Designing a minibinder for a Salegentibacter CHRD domain

A binder for this site has to cover exposed aromatic and aliphatic side chains on a set of beta strands and loops, while also satisfying the charged and polar groups scattered among them. The target is a CHRD domain-containing protein from Salegentibacter echinorum, and the sequence may represent just one domain of it.

Target: MMKLRTNILILGTICLSLLLSCKKEVKEEINELNGTATITLSNDEKIDFKTTFTTNISASDKKLEVGLSNSLDGIMIYLMLSSNETLAPGIHKGYIVIKPIDNPSLISETYNSQNYQKDEFSNQGYSELIITNMENHKIKGTFSGVLYSKKGKKIIVNDGKFNIKVNDEI

Starting minibinder, 85 residues: SKEKRKKILKKMKKVLRKEFGADADDFVDEFLELNGDDFDDEDNPVFGSIGFFIFVLMENLKVFLKKRGVPASEETLNKIQKAIQ

Co-folded model of the target and the binder:
Amino acid sequence: MMKLRTNILILGTICLSLLLSCKKEVKEEINELNGTATITLSNDEKIDFKTTFTTNISASDKKLEVGLSNSLDGIMIYLMLSSNETLAPGIHKGYIVIKPIDNPSLISETYNSQNYQKDEFSNQGYSELIITNMENHKIKGTFSGVLYSKKGKKIIVNDGKFNIKVNDEI
Amino acid sequence: SKEKRKKILKKMKKVLRKEFGADADDFVDEFLELNGDDFDDEDNPVFGSIGFFIFVLMENLKVFLKKRGVPASEETLNKIQKAIQ
């Protein structure tokens, strides 16, 4: 019959089970993951971005897309990294967008690292995105770029860093 | 493509009517007011990524709901985002 006689014999080993329960709680905290990024603009202004939403991070074996926001400054950043092979640490093709998401916003125009502009015409955006670490369902990296708006205004992104958590499979 | 973006906006309007009632039209109007130059631009490299377009939609939705004092959980927002994809 199911009578609990484990109380005495298991006292020493139950402590080990309790440790496993603590690990379980830690795992649950890890599963509630956020994305963050920081940038330094050409005027030395530093801006932080974040998300608490897992749906703002889309990852596959060949592509990573991340959308992060700064509500105080009314802006978002978008990072896209792609590879012809499975994503791995190293330099990747991709691009950067910084966009107003509120009114007022720190910026009045959308800036991107691709070529918006036909200028005088010679302005071409630039981005360099680097994955520095991919383990434990986290992707960390750095980025920099030259971003242009439709009106030909320029923002230089220096010292970009991102740290994101991804779903189970990368 | 611009046609794909229009379809996603139609889905958003539908989902918002279901989740929040009549304010769906106000959201689409405000979204286009903020993003109309990028939305209408066929050569726009930014909205050429559907992933980015959806992120902008969802960020603007979060701002819209906050300004109106409408509570929306992360679960509700994730549901909306999945429904428009």

All structures and outcomes here are computed rather than measured, with each substitution judged by how a model rates the predicted interface. Substitutions are always in the binder, and each is made on the template, meaning the best design so far.

1. N35Y scores about level with the template. In helix 2, the asparagine hydrogen-bonds to target K99, whereas tyrosine rests against that lysine. Binder contacts appear at target Y95, N112 and Q114 and drop away at I101, T110 and K150, apparently an even trade.

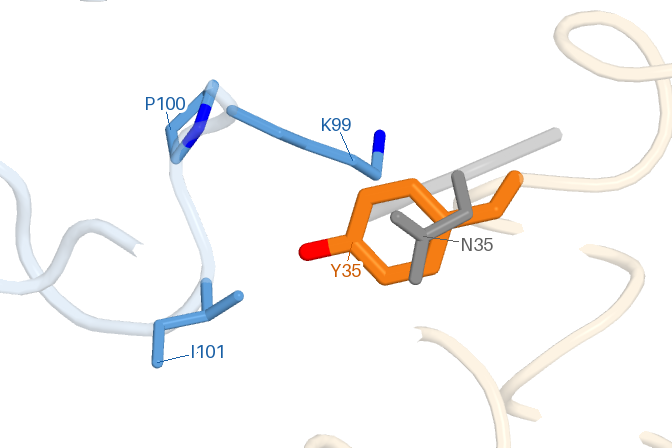
N35Y near target K99, P100 and I101, with the old side chain gray, the new one orange and target residues blue. In every panel, a dashed line is a polar contact in that particular model; some don't hold up in repeat predictions, and the text doesn't count them.

2. S49F leaves computed binding essentially unchanged. This loop serine hydrogen-bonds to target E65 and Y78, while phenylalanine lies against target Y78 and Y95. The new aromatic packing may only repay the loss of the polar bonds.

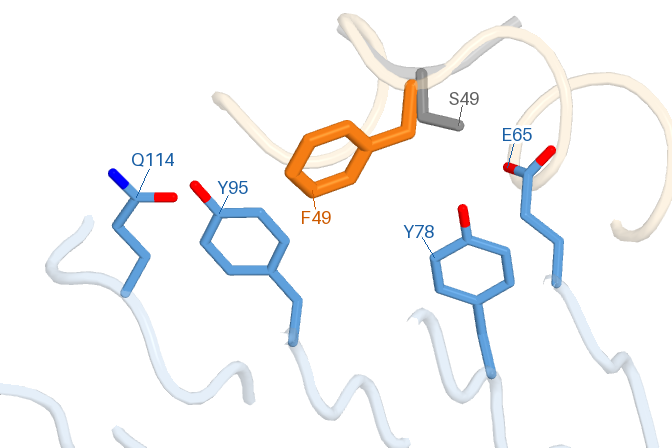
S49F beside target E65, Y78, Y95 and Q114.

3. S49I ranks alongside the template. Isoleucine likewise exchanges the serine's hydrogen bonds for contact with target Y78 and Y95. This spot seems to accept a ring or a branched hydrophobe without rewarding either, and serine stays.

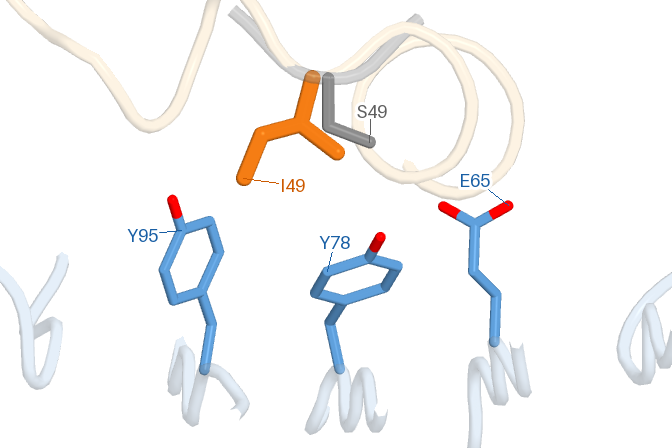
S49I with target E65, Y78 and Y95.

4. F55W gives a predicted loss. The helix 3 phenylalanine sits over target G67, among N56, E65, V66 and Y78. Tryptophan reaches target S58 and bonds to the T55 backbone, but leaves G67, and binder S49 loses its hydrogen bonds. A strand glycine often creates a shallow hollow, and the indole may be too large for this one.

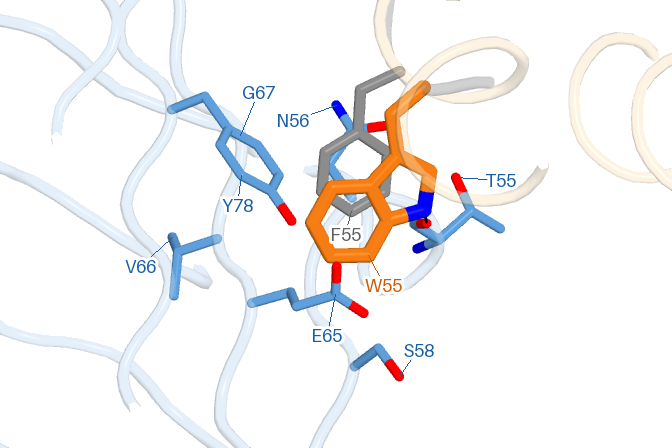
F55W among target T55, N56, S58, E65, G67 and Y78.

5. D26E makes no appreciable difference to the prediction. Neither acid keeps a contact with the target from this helix 2 position, so an extra methylene presumably has little to act on.

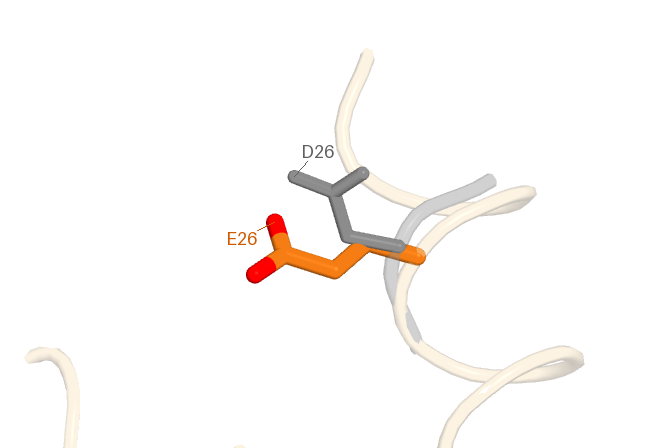
D26E, with no target residue near enough to show.

6. E74Y ties with the template in the prediction. The helix 4 glutamate leans on target F53, and tyrosine extends that contact to T52. Meanwhile, packing at target Y116 and V66 is lost, perhaps offsetting any benefit.

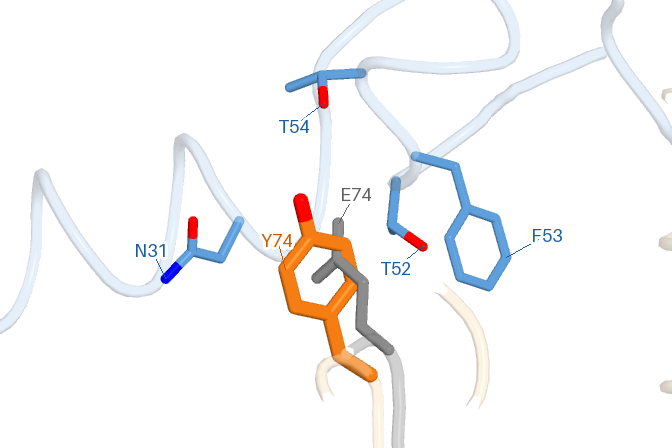
E74Y next to target T52, F53 and T54.

7. N78P scores about the same. The helix 4 asparagine touches and hydrogen-bonds to target T55, while proline only grazes target F53. That bond appears dispensable, though the contacts do not explain why a usual helix breaker is tolerated.

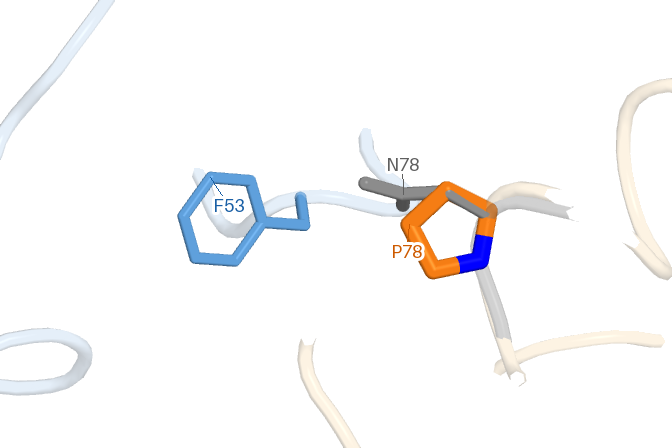
N78P near target F53, with the old binder overlaid on the new pose.

8. E74K comes out ahead in the prediction and becomes the template. Lysine touches target T52 as well as F53, and the binder shifts: its V46 meets target Y95, and its F47 meets target T110 and Y116. Binder L34, N35 and D41 give up, respectively, packing on target I101, a hydrogen bond to K99 and a salt bridge to K150. Tyrosine also removes the negative charge and reaches T52, so the gain more plausibly reflects the positive charge or the new pose.

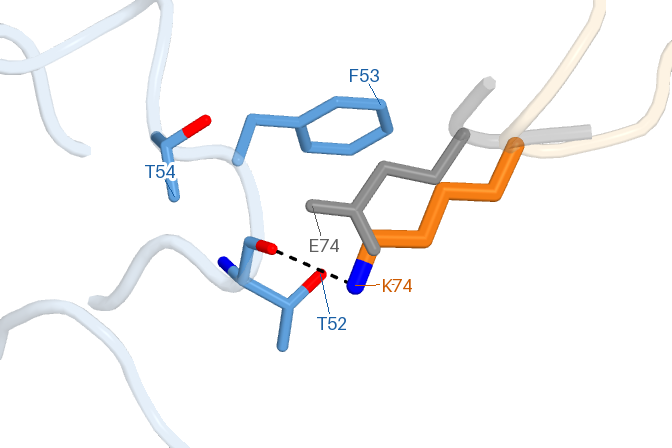
E74K alongside target T52, F53 and T54.

9. F55Y probably ranks worse than the new template. Phenylalanine now contacts target N56, G67, L68, M76 and Y78. Tyrosine bonds to the N56 backbone and trades L68 and M76 for E65 and V66, while the pose shifts and the loop contacts gained with E74K disappear. As with tryptophan, accommodating a larger, hydrogen-bonding ring may disturb packing elsewhere.

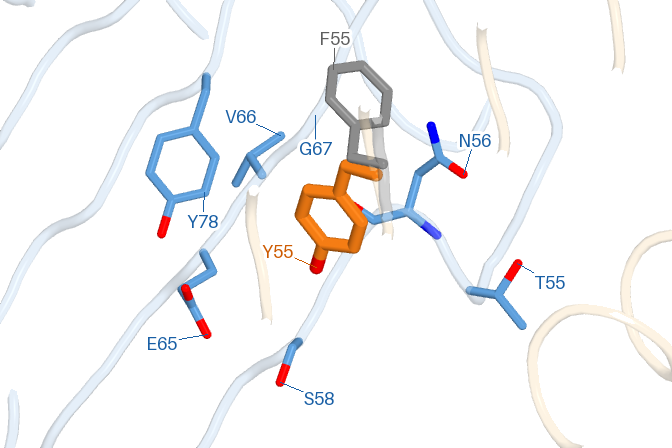
F55Y among target N56, E65, V66, G67 and Y78.

10. With D38G, computed binding goes down. In this template the aspartate only brushes target L106 and I107, and glycine holds no steady contact. Binder F55 also loses target L68 and M76, and binder F52 loses its backbone bond to target Y78. Glycine's flexibility may loosen helix 2 and unsettle the wider interface.

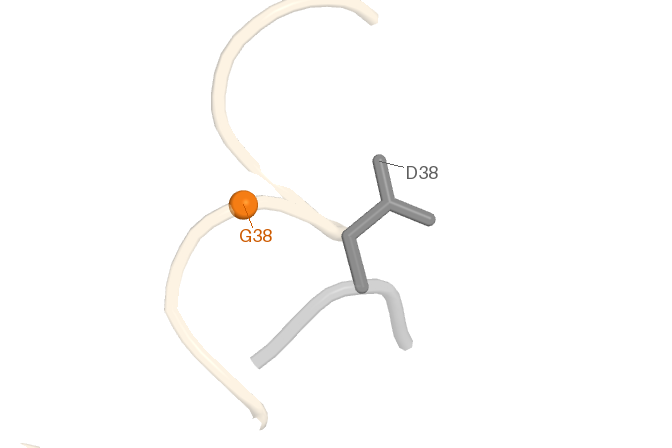
D38G, with the old binder overlaid on the new pose and no target residue close enough to draw.

11. L77P scores below the template. Both residues touch target F53 from helix 4, but binder K82 comes off target T55 and binder F52 loses its bond to target Y78, although other contacts return. Proline may distort the helix here or cover the ring less well than leucine.

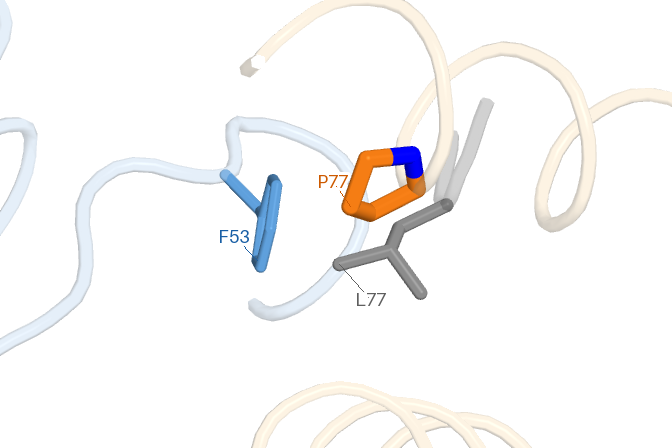
L77P against target F53.

12. N44D brings neither a predicted gain nor a loss. Amide and carboxylate both hydrogen-bond from the binder loop to target N112, which suggests that either can serve as its partner.

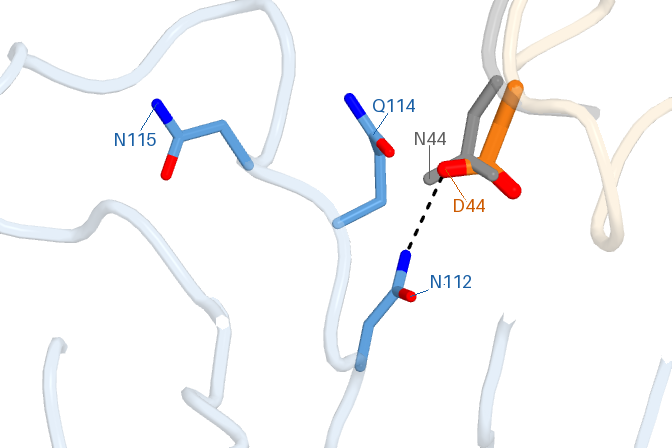
N44D near target N112, Q114 and N115, with the old binder superimposed on the new pose.

13. F55M ranks roughly even. In a shifted pose, methionine keeps target N56, G67 and L68 but lets go of M76 and Y78, while polar links to target K99 and K150 return. Aromaticity seems optional here if the side chain is nonpolar and fits.

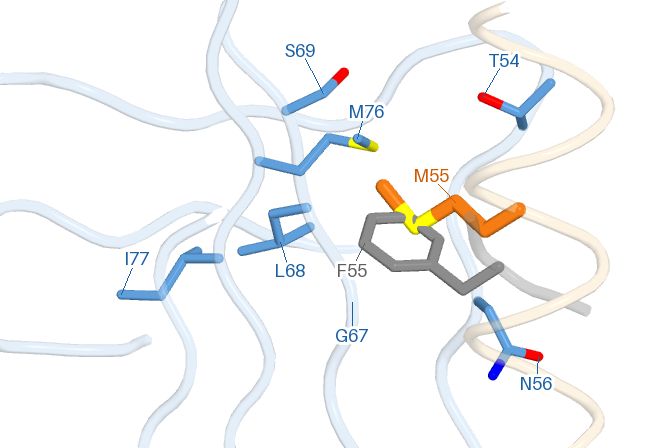
F55M among target N56, G67, L68 and M76.

14. Under F47L, computed binding holds steady. The loop phenylalanine lies against target T110 and Y116, whereas leucine settles on V97 and N112. Binder V46 also picks up target Y78 and M80, so the loop appears to have a comparable alternative way to pack.

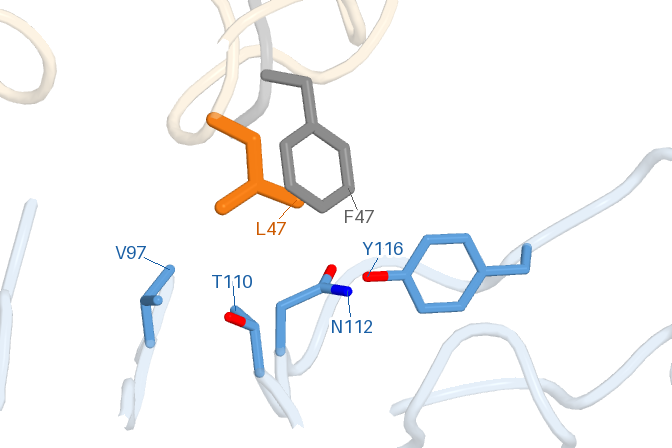
F47L with target V97, T110, N112 and Y116.

15. N60H comes out behind in the prediction. The helix 3 asparagine skims target I101 and D102, while histidine presses on I101 and bonds to its backbone. The pose shifts, taking binder V46 off target Y95 and V97, and binder F47 off target T110. That lost packing may outweigh the new bond.

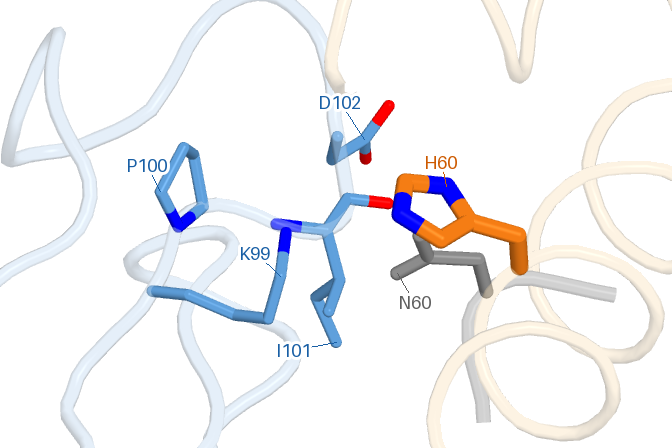
N60H beside target K99, P100, I101 and D102, with the old binder overlaid on the new pose.

16. L77W ranks worse. Tryptophan contacts target F53 as leucine does and finds no new partner, while the binder loop rearranges, with its V46 leaving target Y95 and N112. Since proline also scores lower, leucine's moderate size and suitability for a helix may matter more than simply touching the ring.

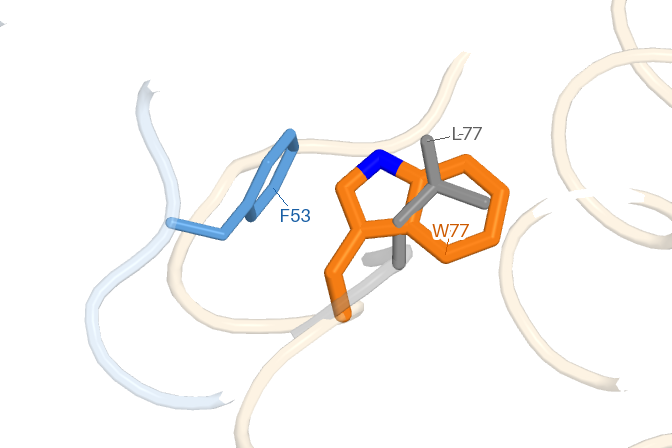
L77W against target F53.

17. G51N produces a large predicted gain and is kept. The helix 3 glycine scarcely reaches target E65 and Y78, whereas asparagine lies against E65 and hydrogen-bonds to it. Binder N35 also regains target K99, and binder D38 meets target T110, though some contact with target T55 and N112 is lost. The likely explanation is that the amide fills a gap and gives the carboxylate a donor.

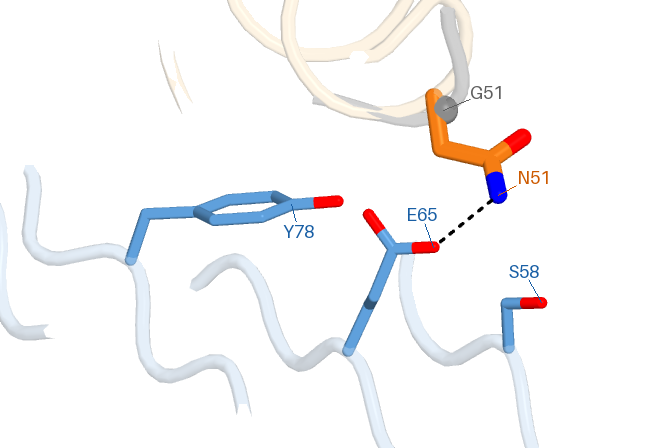
G51N near target S58, E65 and Y78, with the old binder superimposed on the new pose.

The best design is E74K+G51N, which ranks far better than the start and has a confidently predicted interface.

Final sequence: SKEKRKKILKKMKKVLRKEFGADADDFVDEFLELNGDDFDDEDNPVFGSINFFIFVLMENLKVFLKKRGVPASKETLNKIQKAIQ

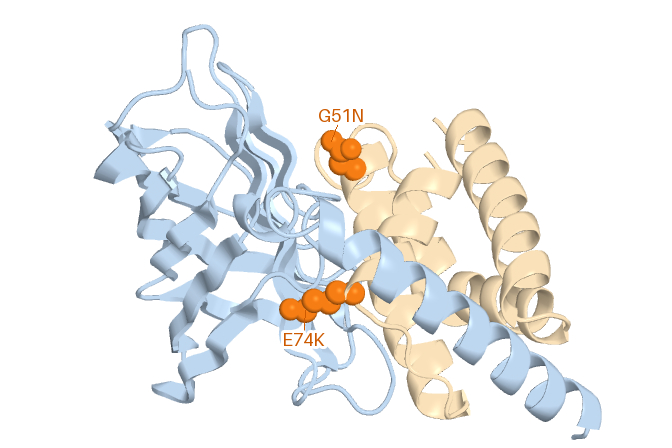
The final complex, with the target pale blue, the binder pale orange and the E74K+G51N side chains as orange spheres.

For this target, the predictions favor a nonpolar center with well-placed polar partners around it. Binder V46, F47, F52, F55 and V56 cover the strand surface that includes target G67, M76, Y78, Y95 and V97, with leucine tolerated at 47 and methionine at 55. Near target F53, the preferred pair is leucine at binder position 77 and lysine at 74.

The clearest polar preference is asparagine at binder position 51, facing target E65. The final model also pairs binder N35 and D38 with target K99, binder E59 with target T52 and S69, and binder K67 with target D102, though positions 59 and 67 are untested.

The predictions disfavor glycine at binder position 38, proline or tryptophan at 77, histidine at 60, and tryptophan or probably tyrosine at 55. At 55 and 60, those larger side chains gain a hydrogen bond to the target backbone while contacts elsewhere are lost, so weigh any new bond against what it displaces.